# Mutating a nanobody against an acyl-CoA thioester hydrolase

The target is an acyl-CoA thioester hydrolase from Eubacteriales.

Target sequence: MPAVDTKIRVRYKETDRMGVVHHSNYYTWFEIGRGEYMRARGMTYRSMEEKGWMLPVIETRCFYKQPAKYDDTVIVRTRMAEFKGVRLKMEYEVIREEDGALLAKGYTVHAITDSNLKPVNIKKADPELYRFFMECLER

Starting nanobody, numbered sequentially rather than by an antibody scheme: EVQLVESGGGLVQPGGSLRLSCVGSGRLFDFAYMGWYRQAPGQEPEFLARILSIGSTKYADSVKGRFTISRDLAKSTVYLQMDYLKPEDTAVYYCNARESFSDKEAWGQGTQVTVSS

Computed backbone of the complex, before any changes:
């Protein structure tokens, strides 16, 4: 299951006055990486929403290894780690491009719901999307 | 367990060239990066070059312009082309890689490069 890499330049707004990135910004980076992952695999959030499906985050966690700093370029490596018809888990690594350092890693867990945020089992509700997610796990 | 196997070291005259190869047991997509270091006797290990999974490369100033890192994704192989070799390039050369989504870092056993007339 290949990961997808997303390049992000750290902005001044994301840092404190010592140039160190505030920890909350890592979750925004996860979101960006997750969006690019879906796009690269051929399924956008917009297309899922047009079908009436949503992927709300129900759990997220970040493990901080080294700080990112102003003007670093970071690579967010994103993969699907788990999928069971009603939930999926995405994993992330944040890597500094210049030296390859692992800056952070983490995950998000998503429910699969209709537009009213009611859980659905996508295996029955949309077999094509079910197959797409299964292929993301296998490939 | 990830394994890295280097090849291509040897004895070469000053001004000569060598190409080192590093074959990984996994796919290159399984590594956040692969790269090369060297260590001469009595010296600290020296970073030479790295290629990230996205394809970005980085070189140490000491070898920029003479060494080139490249890869062949189909063969799970990373190369270090070394041109215009000098006696100070004599060292044991190591391939390394870091597995994605893991704290594990892998190193090869090293290959000797000797630049001598």
């Amino acid at each position: 299951m290949p990961a997808v890499d997303t390049k992000i330049r750290v902005r001044y707004k994301e840092t404190d006055r010592m140039g160190v990135v505030h920890h909350s910004n890592y979750y925004t980076w996860f979101e960006i990486g997750r969006g690019e992952y879906m796009r690269a695999r051929g399924m956008t959030y917009r297309s899922m929403e047009e079908k009436g499906w949503m992927l709300p985050v129900i759990e997220t966690r970040c493990f901080y290894k080294q700080p990112a700093k102003y003007d670093d370029t970071v690579i967010v490596r994103t993969r699907m780690a788990e999928f069971k018809g009603v939930r999926l888990k995405m994993e992330y690594e944040v890597i500094r491009e210049e030296d390859g350092a692992l800056l952070a890693k983490g995950y998000t867990v998503h429910a699969i719901t209709d537009s009213n945020l009611k859980p659905v089992n996508i295996k029955k509700a949309d077999p094509e999307l079910y197959r797409f997610f299964m292929e993301c796990l296998e490939r | 367990e990830v394994q890295l196997v280097e090849s291509g070291g040897g004895l070469v005259q000053p001004g000569g060239s060598l190409r080192l190869s590093c074959v990984g047991s996994g796919r290159l997509f399984d590594f956040a990066y692969m790269g090369w270091y060297r260590q001469a006797p009595g010296q600290e290990p020296e970073f030479l070059a790295r290629i990230l999974s996205i394809g970005s490369t980085k070189y140490a100033d000491s070898v920029k312009g003479r060494f080139t890192i490249s890869r062949d994704l189909a063969k799970s192989t990373v190369y270090l082309q070394m041109d215009y070799l000098k006696p100070e390039d004599t060292a044991v050369y190591y391939c390394n890689a870091r597995e994605s989504f893991s704290d594990k870092e892998a190193w090869g056993q090293g290959t000797q490069v000797t630049v001598s007339s």

Every structure and every effect on binding described here comes from computation, not experiment.

## F29L, S100D and F101Q

The binder's Phe29 (CDR1, through its backbone) and Ser100 (CDR3) hydrogen-bond to the target's Arg77. Binder Phe101 lies against target Ala3, Arg77 to Arg79 and Glu91 to Glu93, with a backbone hydrogen bond to Glu93. Do F29L, S100D and F101Q together help or harm?

They harm predicted binding greatly, and no reliable pose emerges. Losing the broadly packed ring is a plausible cause, though the mutations cannot be judged separately. The starting sequence remains the working design.

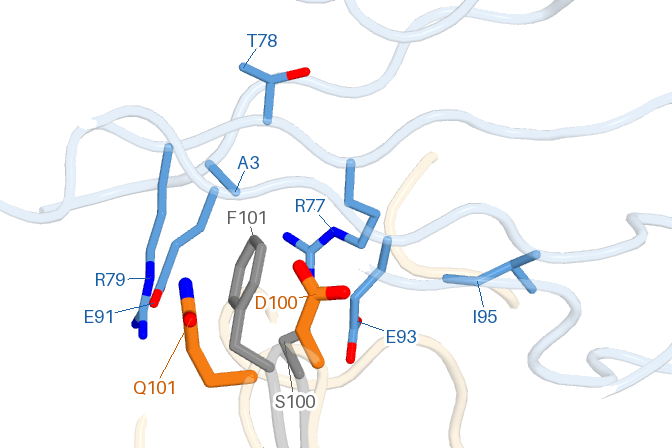
F101Q and S100D, laid onto the earlier pose near target Arg77 and Glu93, with old side chains gray, new ones orange and target residues blue. Here and below, any dashes link polar atoms that lie close in one sampled model; some don't hold up in repeat predictions, and the text doesn't count them.

## R98Y

The binder's Arg98, in CDR3, forms a salt bridge with target Glu93. Would R98Y strengthen binding?

No, predicted binding weakens sharply, and the binder cannot be placed with confidence. Tyrosine removes the positive charge, and its rigid ring may fit poorly where arginine could bend.

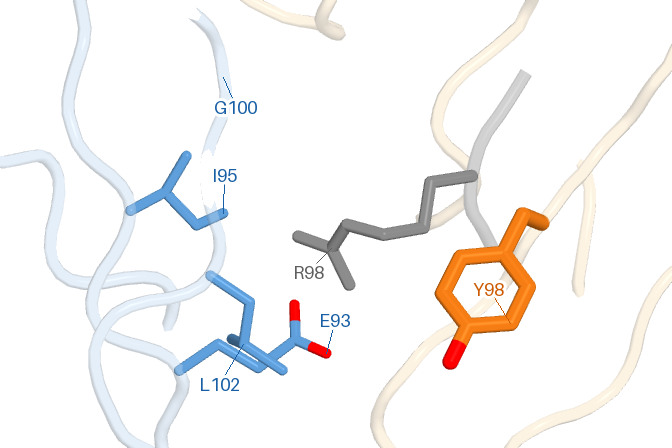
R98Y near target Glu93, Ile95 and Leu102.

## Y33F, S53T and S100A

Binder Tyr33 (CDR1) grazes target Gly100, while Ser53 (CDR2) and Ser100 hydrogen-bond to target Asp5 and Arg77, respectively. Do Y33F, S53T and S100A improve on the working design?

No, computed binding declines steeply and the pose becomes uncertain. Small as these changes are, they remove two hydroxyls and add a branch beside another, any of which could matter.

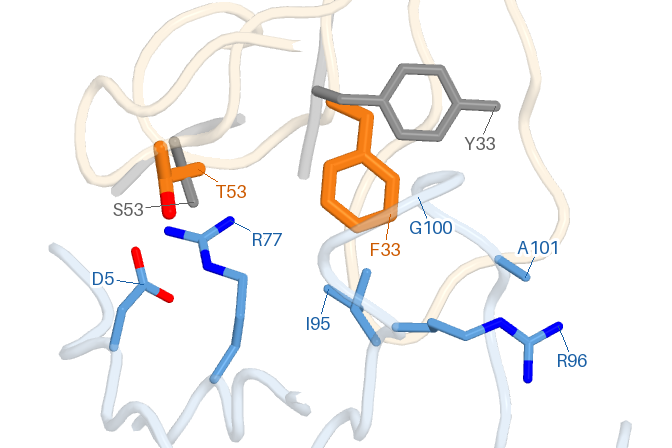
S53T and Y33F, laid onto the earlier pose near target Asp5, Arg77 and Gly100.

## I54R

In CDR2, the binder's Ile54 rests against target Asp5, Lys7 and Ile75. What effect should we expect from I54R?

It is expected to diminish binding greatly, leaving no dependable pose. Arginine might seem a partner for Asp5, but it also brings length and positive charge near Lys7, which may outweigh that attraction.

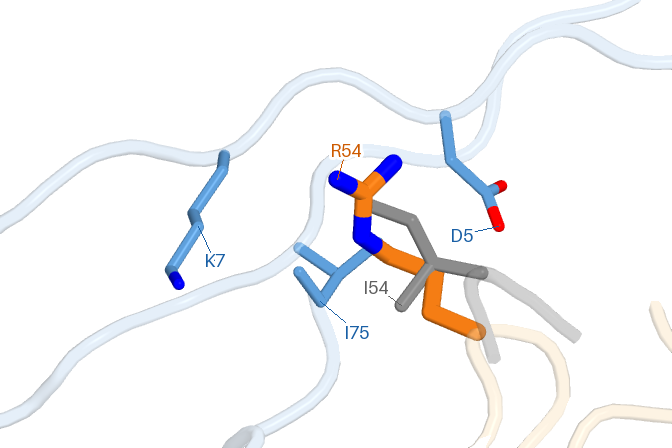
I54R beside target Asp5, Lys7 and Ile75.

## I54T

What consequence does I54T have at the same spot, where the binder's isoleucine meets target Asp5, Lys7 and Ile75?

Essentially none: predicted binding is about the same, and Ile54 stays. Threonine keeps the packing on Asp5 and Ile75 but loses Lys7. Taken with the arginine result, this suggests that a compact, uncharged side chain matters more here than a fully hydrophobic one.

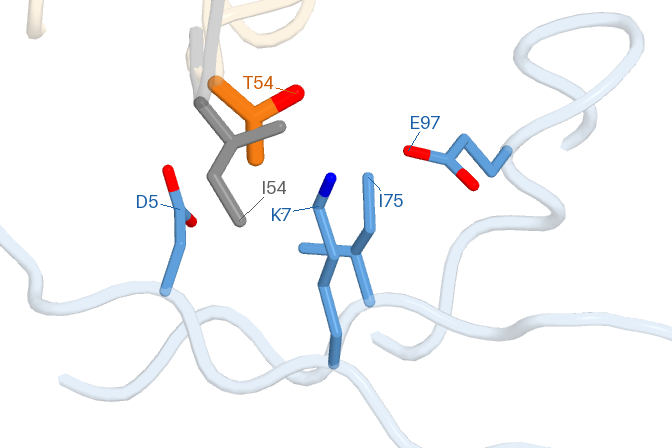
I54T with target Asp5, Lys7, Ile75 and Glu97.

## S56P

The binder's Ser56, in CDR2, sits against Glu97 in a target loop and hydrogen-bonds to it. Does S56P help or harm?

It harms predicted binding, and no convincing pose is found. Proline has neither a hydroxyl nor a backbone NH to offer the glutamate, and it may also distort CDR2.

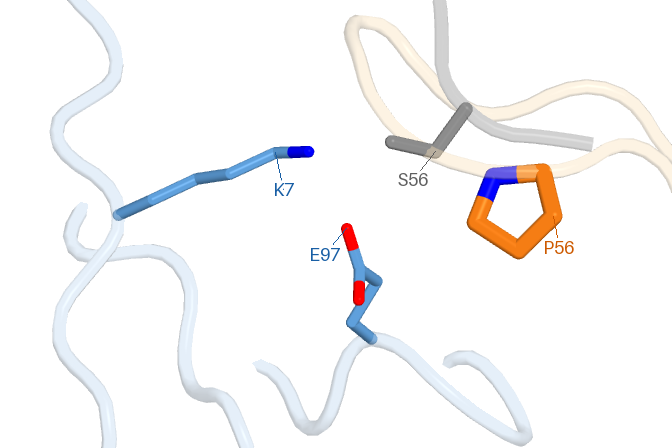
S56P near target Glu97 and Lys7.

## R50K, S100A and S102Q

Binder Arg50 (CDR2) hydrogen-bonds to the backbone of target Asp99. In CDR3, Ser100 bonds to target Arg77 and Ser102 just brushes target Glu93. With R50K, S100A and S102Q, would binding get stronger?

No, it is modelled as much weaker, with no settled pose. Lysine preserves arginine's charge but not its reach or hydrogen-bonding geometry. However, S100A appears here again and could be responsible instead.

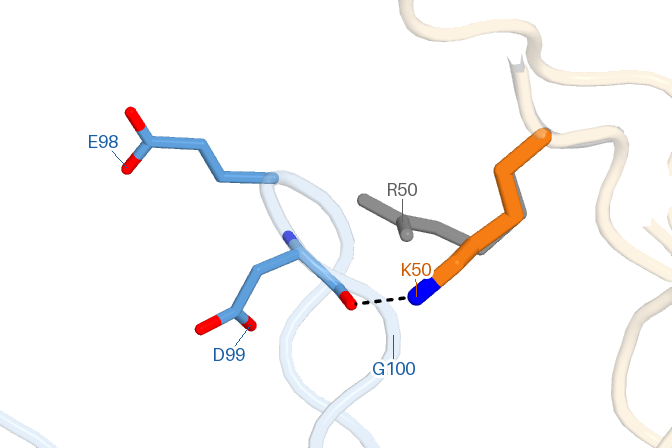
R50K beside target Glu98, Asp99 and Gly100.

## R50Q, L52F and S100K

In CDR2, binder Arg50 bonds to the target's Asp99 backbone and Leu52 leans on target Glu97, while Ser100 in CDR3 holds target Arg77. Does binding improve with R50Q, L52F and S100K?

No, predicted binding falls a long way, and the pose is unreliable. The variant removes a positive charge facing an acidic loop, adds bulk there and puts lysine near Arg77. Each is a possible cause.

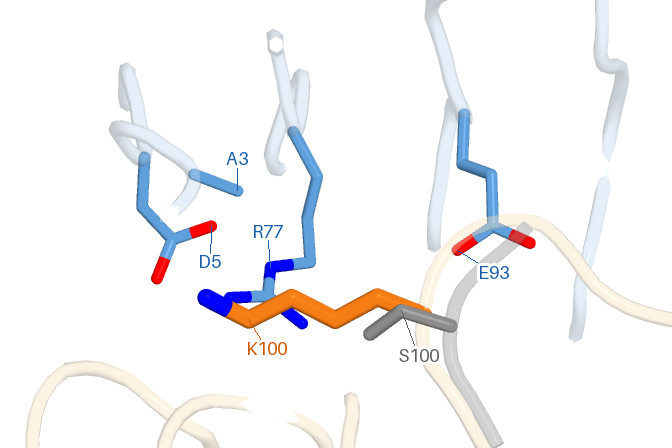
S100K, laid onto the earlier pose near target Ala3, Asp5, Arg77 and Glu93.

## F29E, A32V and M34V

All three positions lie in the binder's CDR1. Phe29 bonds to target Arg77 through its backbone, Ala32 only skims target Arg77, Glu93 and Ile95, and Met34 makes no lasting target contact. What is the expected effect of F29E, A32V and M34V?

They are expected to enhance binding, and this variant becomes the working design. Glu29 keeps the backbone bond, Val32 now packs on target Ile95, and Val34 still has no stable contact with the target. Valine's extra methyl groups may fill a hydrophobic gap, and glutamate may suit the nearby arginine, but the credit belongs to the set.

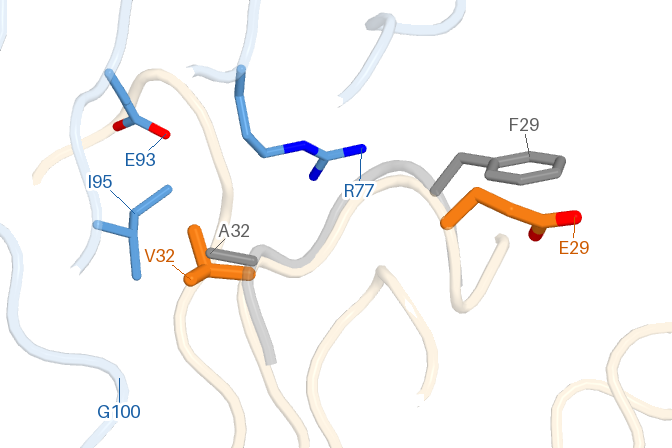
A32V and F29E near target Arg77, Glu93 and Ile95.

## V32S, S100L and D103E

Binder Val32 now rests on target Ile95. In CDR3, Ser100 bonds to target Arg77 and Asp103 forms a salt bridge with target Lys105. What follows from V32S, S100L and D103E?

Computed binding becomes far weaker, with no trustworthy pose. Serine offers Ile95 little hydrophobic surface, leucine has no hydroxyl for Arg77, and glutamate moves the charge outward. Their shares of the loss are unknown.

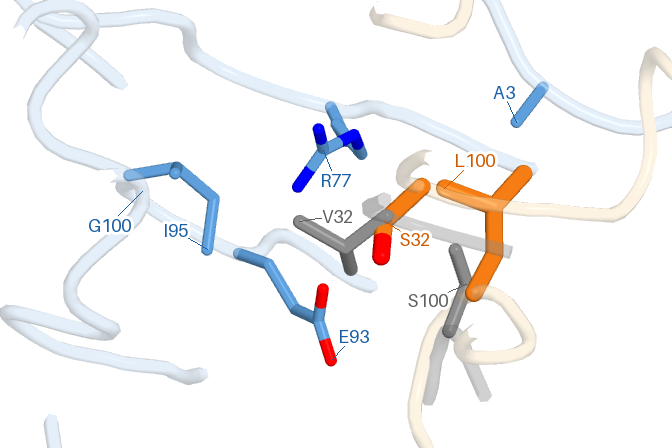
V32S and S100L near target Arg77, Glu93 and Ile95.

## S53F

The binder's Ser53 hydrogen-bonds to target Asp5 from CDR2. Does a large aromatic ring, S53F, help or harm?

It harms predicted binding. The ring packs on target Asp5, Ile75, Arg77 and Ile95, and binder Arg98 regains a salt bridge to target Glu93 that the working design lacks. The hydrogen bond is gone, however, and covering charged residues with a nonpolar ring probably costs more than the added contact repays.

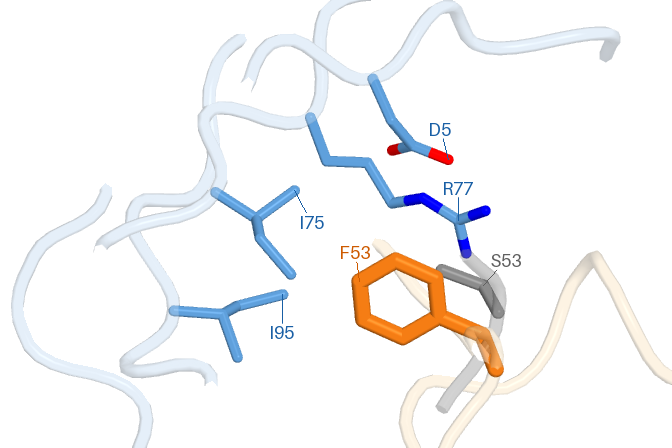
S53F among target Asp5, Ile75, Arg77 and Ile95.

## L52T

Binder Leu52, in CDR2, lies against target Glu97. Would L52T make binding stronger?

No, it is predicted to weaken. Threonine only grazes target Glu97, Asp99 and Gly100. Binder Ser53 switches its hydrogen bond from target Asp5 to Arg77, while binder Tyr33 loses its packing on target Gly100 and binder Lys58 its salt bridge to target Glu98. Leucine's bulk seems to keep the surrounding residues seated.

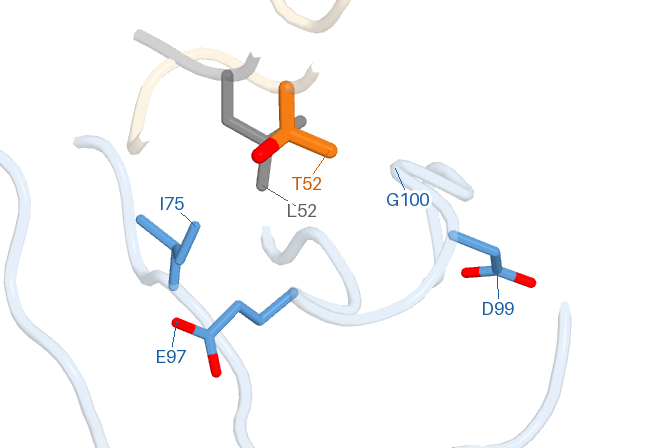
L52T near target Glu97, Asp99 and Gly100.

## S100I, F101W and S102R

At the tip of the binder's CDR3, Ser100 bonds to target Arg77, Phe101 spreads across the target strands bearing Arg77 and Glu93, and Ser102 lightly touches Glu93. Do S100I, F101W and S102R improve on the working design?

No, modelled binding drops heavily and no clear pose remains. Enlarging three neighbors at once may overcrowd a closely fitted loop, even though tryptophan is aromatic and arginine could attract Glu93.

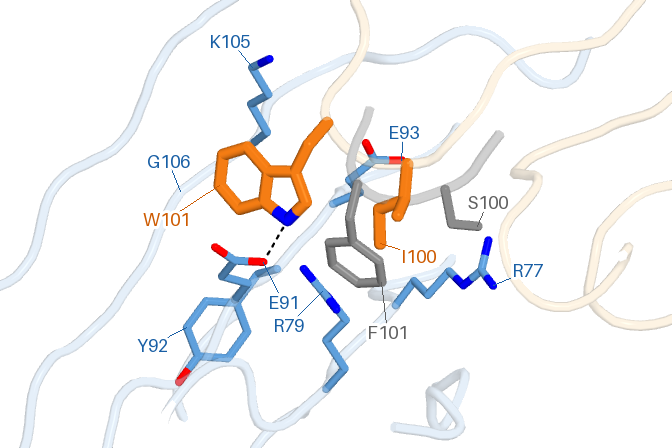
F101W and S100I near target Arg77, Arg79, Glu91 and Glu93.

## S100M

So far the binder's Ser100, with its hydrogen bond to target Arg77, has changed only alongside other residues. What should we expect from S100M alone?

Binding is expected to diminish greatly, with no credible pose. Methionine is longer and lacks the hydroxyl, so either crowding or the lost bond could explain it. A need for a small, neutral hydrogen-bonding side chain would fit every variant at this position.

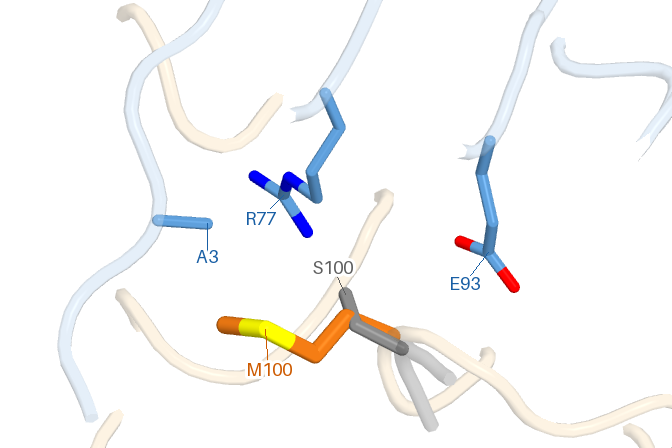
S100M near target Ala3, Arg77 and Glu93.

## E99W, F101Y and D103L

In the binder's CDR3, Glu99 has no persistent target contact, Phe101 packs between target Arg77 and Glu93, and Asp103 pairs with target Lys105. What consequence do E99W, F101Y and D103L have?

Predicted binding becomes much weaker, and the binder's placement is uncertain. Leucine cannot form the salt bridge, tyrosine's hydroxyl may lack room, and tryptophan could reshape the loop. No single cause can be picked out.

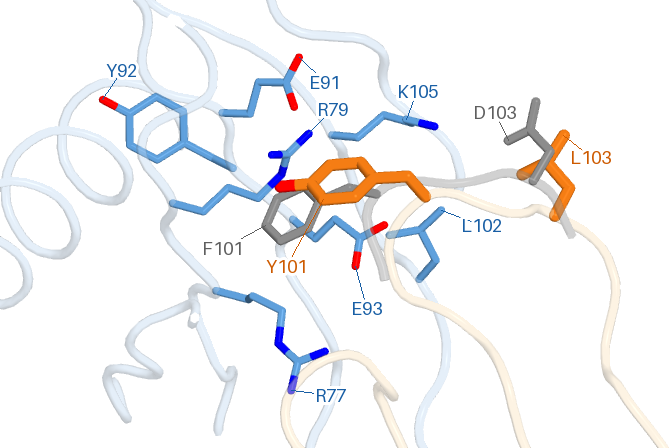
F101Y and D103L near target Arg79, Glu91, Glu93 and Lys105.

## K58N

The binder's Lys58, at the end of CDR2, forms a salt bridge with target Glu98. Does K58N help or harm?

It helps predicted binding and joins the working design. Asparagine gives up the salt bridge but hydrogen-bonds to the backbone of target Glu97 and Glu98. A short amide gripping the main chain may hold this loop more precisely than a charge pair between two flexible side chains.

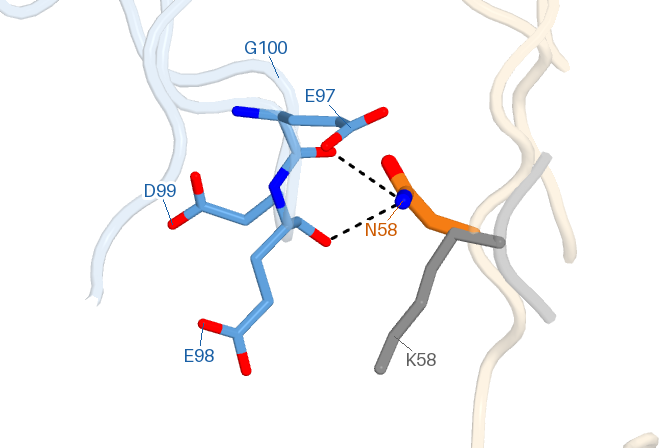
K58N beside target Glu97, Glu98, Asp99 and Gly100.

## What this target wants from a binder

The best design carries F29E, A32V, M34V and K58N. It is predicted to bind far better than the start, with moderate confidence in its modelled interface.

Final sequence: EVQLVESGGGLVQPGGSLRLSCVGSGRLEDFVYVGWYRQAPGQEPEFLARILSIGSTNYADSVKGRFTISRDLAKSTVYLQMDYLKPEDTAVYYCNARESFSDKEAWGQGTQVTVSS

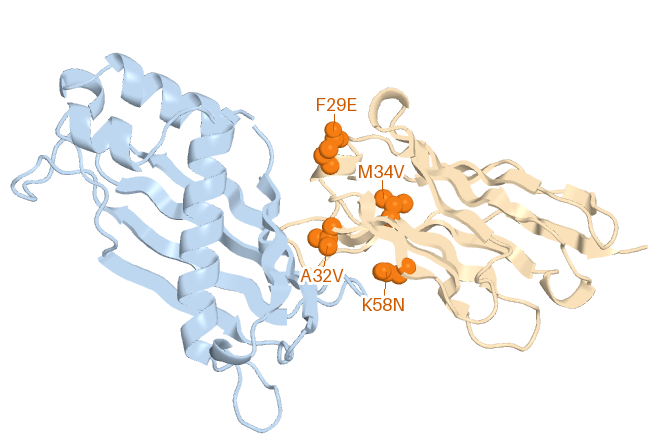
The whole final complex, with the target pale blue, the binder pale orange and side chains that differ from the start as orange spheres.

On the target's strands, the predictions favor hydrogen bonds to Arg77 from the binder's Ser100 and from its backbone at positions 29 and 31. Binder Phe101 supplies the broadest packing and Asp103 pairs with target Lys105, although neither was changed alone. Val32 covers target Ile95, as part of a favorable CDR1 set with Glu29 and Val34.

In CDR2, the predictions favor serine at 53 for target Asp5 and a compact, uncharged residue at 54, either isoleucine or threonine. The target's acidic loop, Glu97 to Asp99, is held by packing from binder Leu52, a hydrogen bond from Ser56, and bonds to its backbone from Arg50 and Asn58. Binder Arg27 sits near the like-charged target Arg139, a possible weakness left untested.

The predictions argue against replacing binder Ser100, shrinking Leu52, or introducing phenylalanine at 53, arginine at 54 or proline at 56. They also disfavor tyrosine at binder position 98, even though the final model lacks the Arg98 salt bridge. Overall, they favor a CDR3 left intact, with modestly sized side chains in CDR1 and CDR2 that pack closely or reach the target's backbone.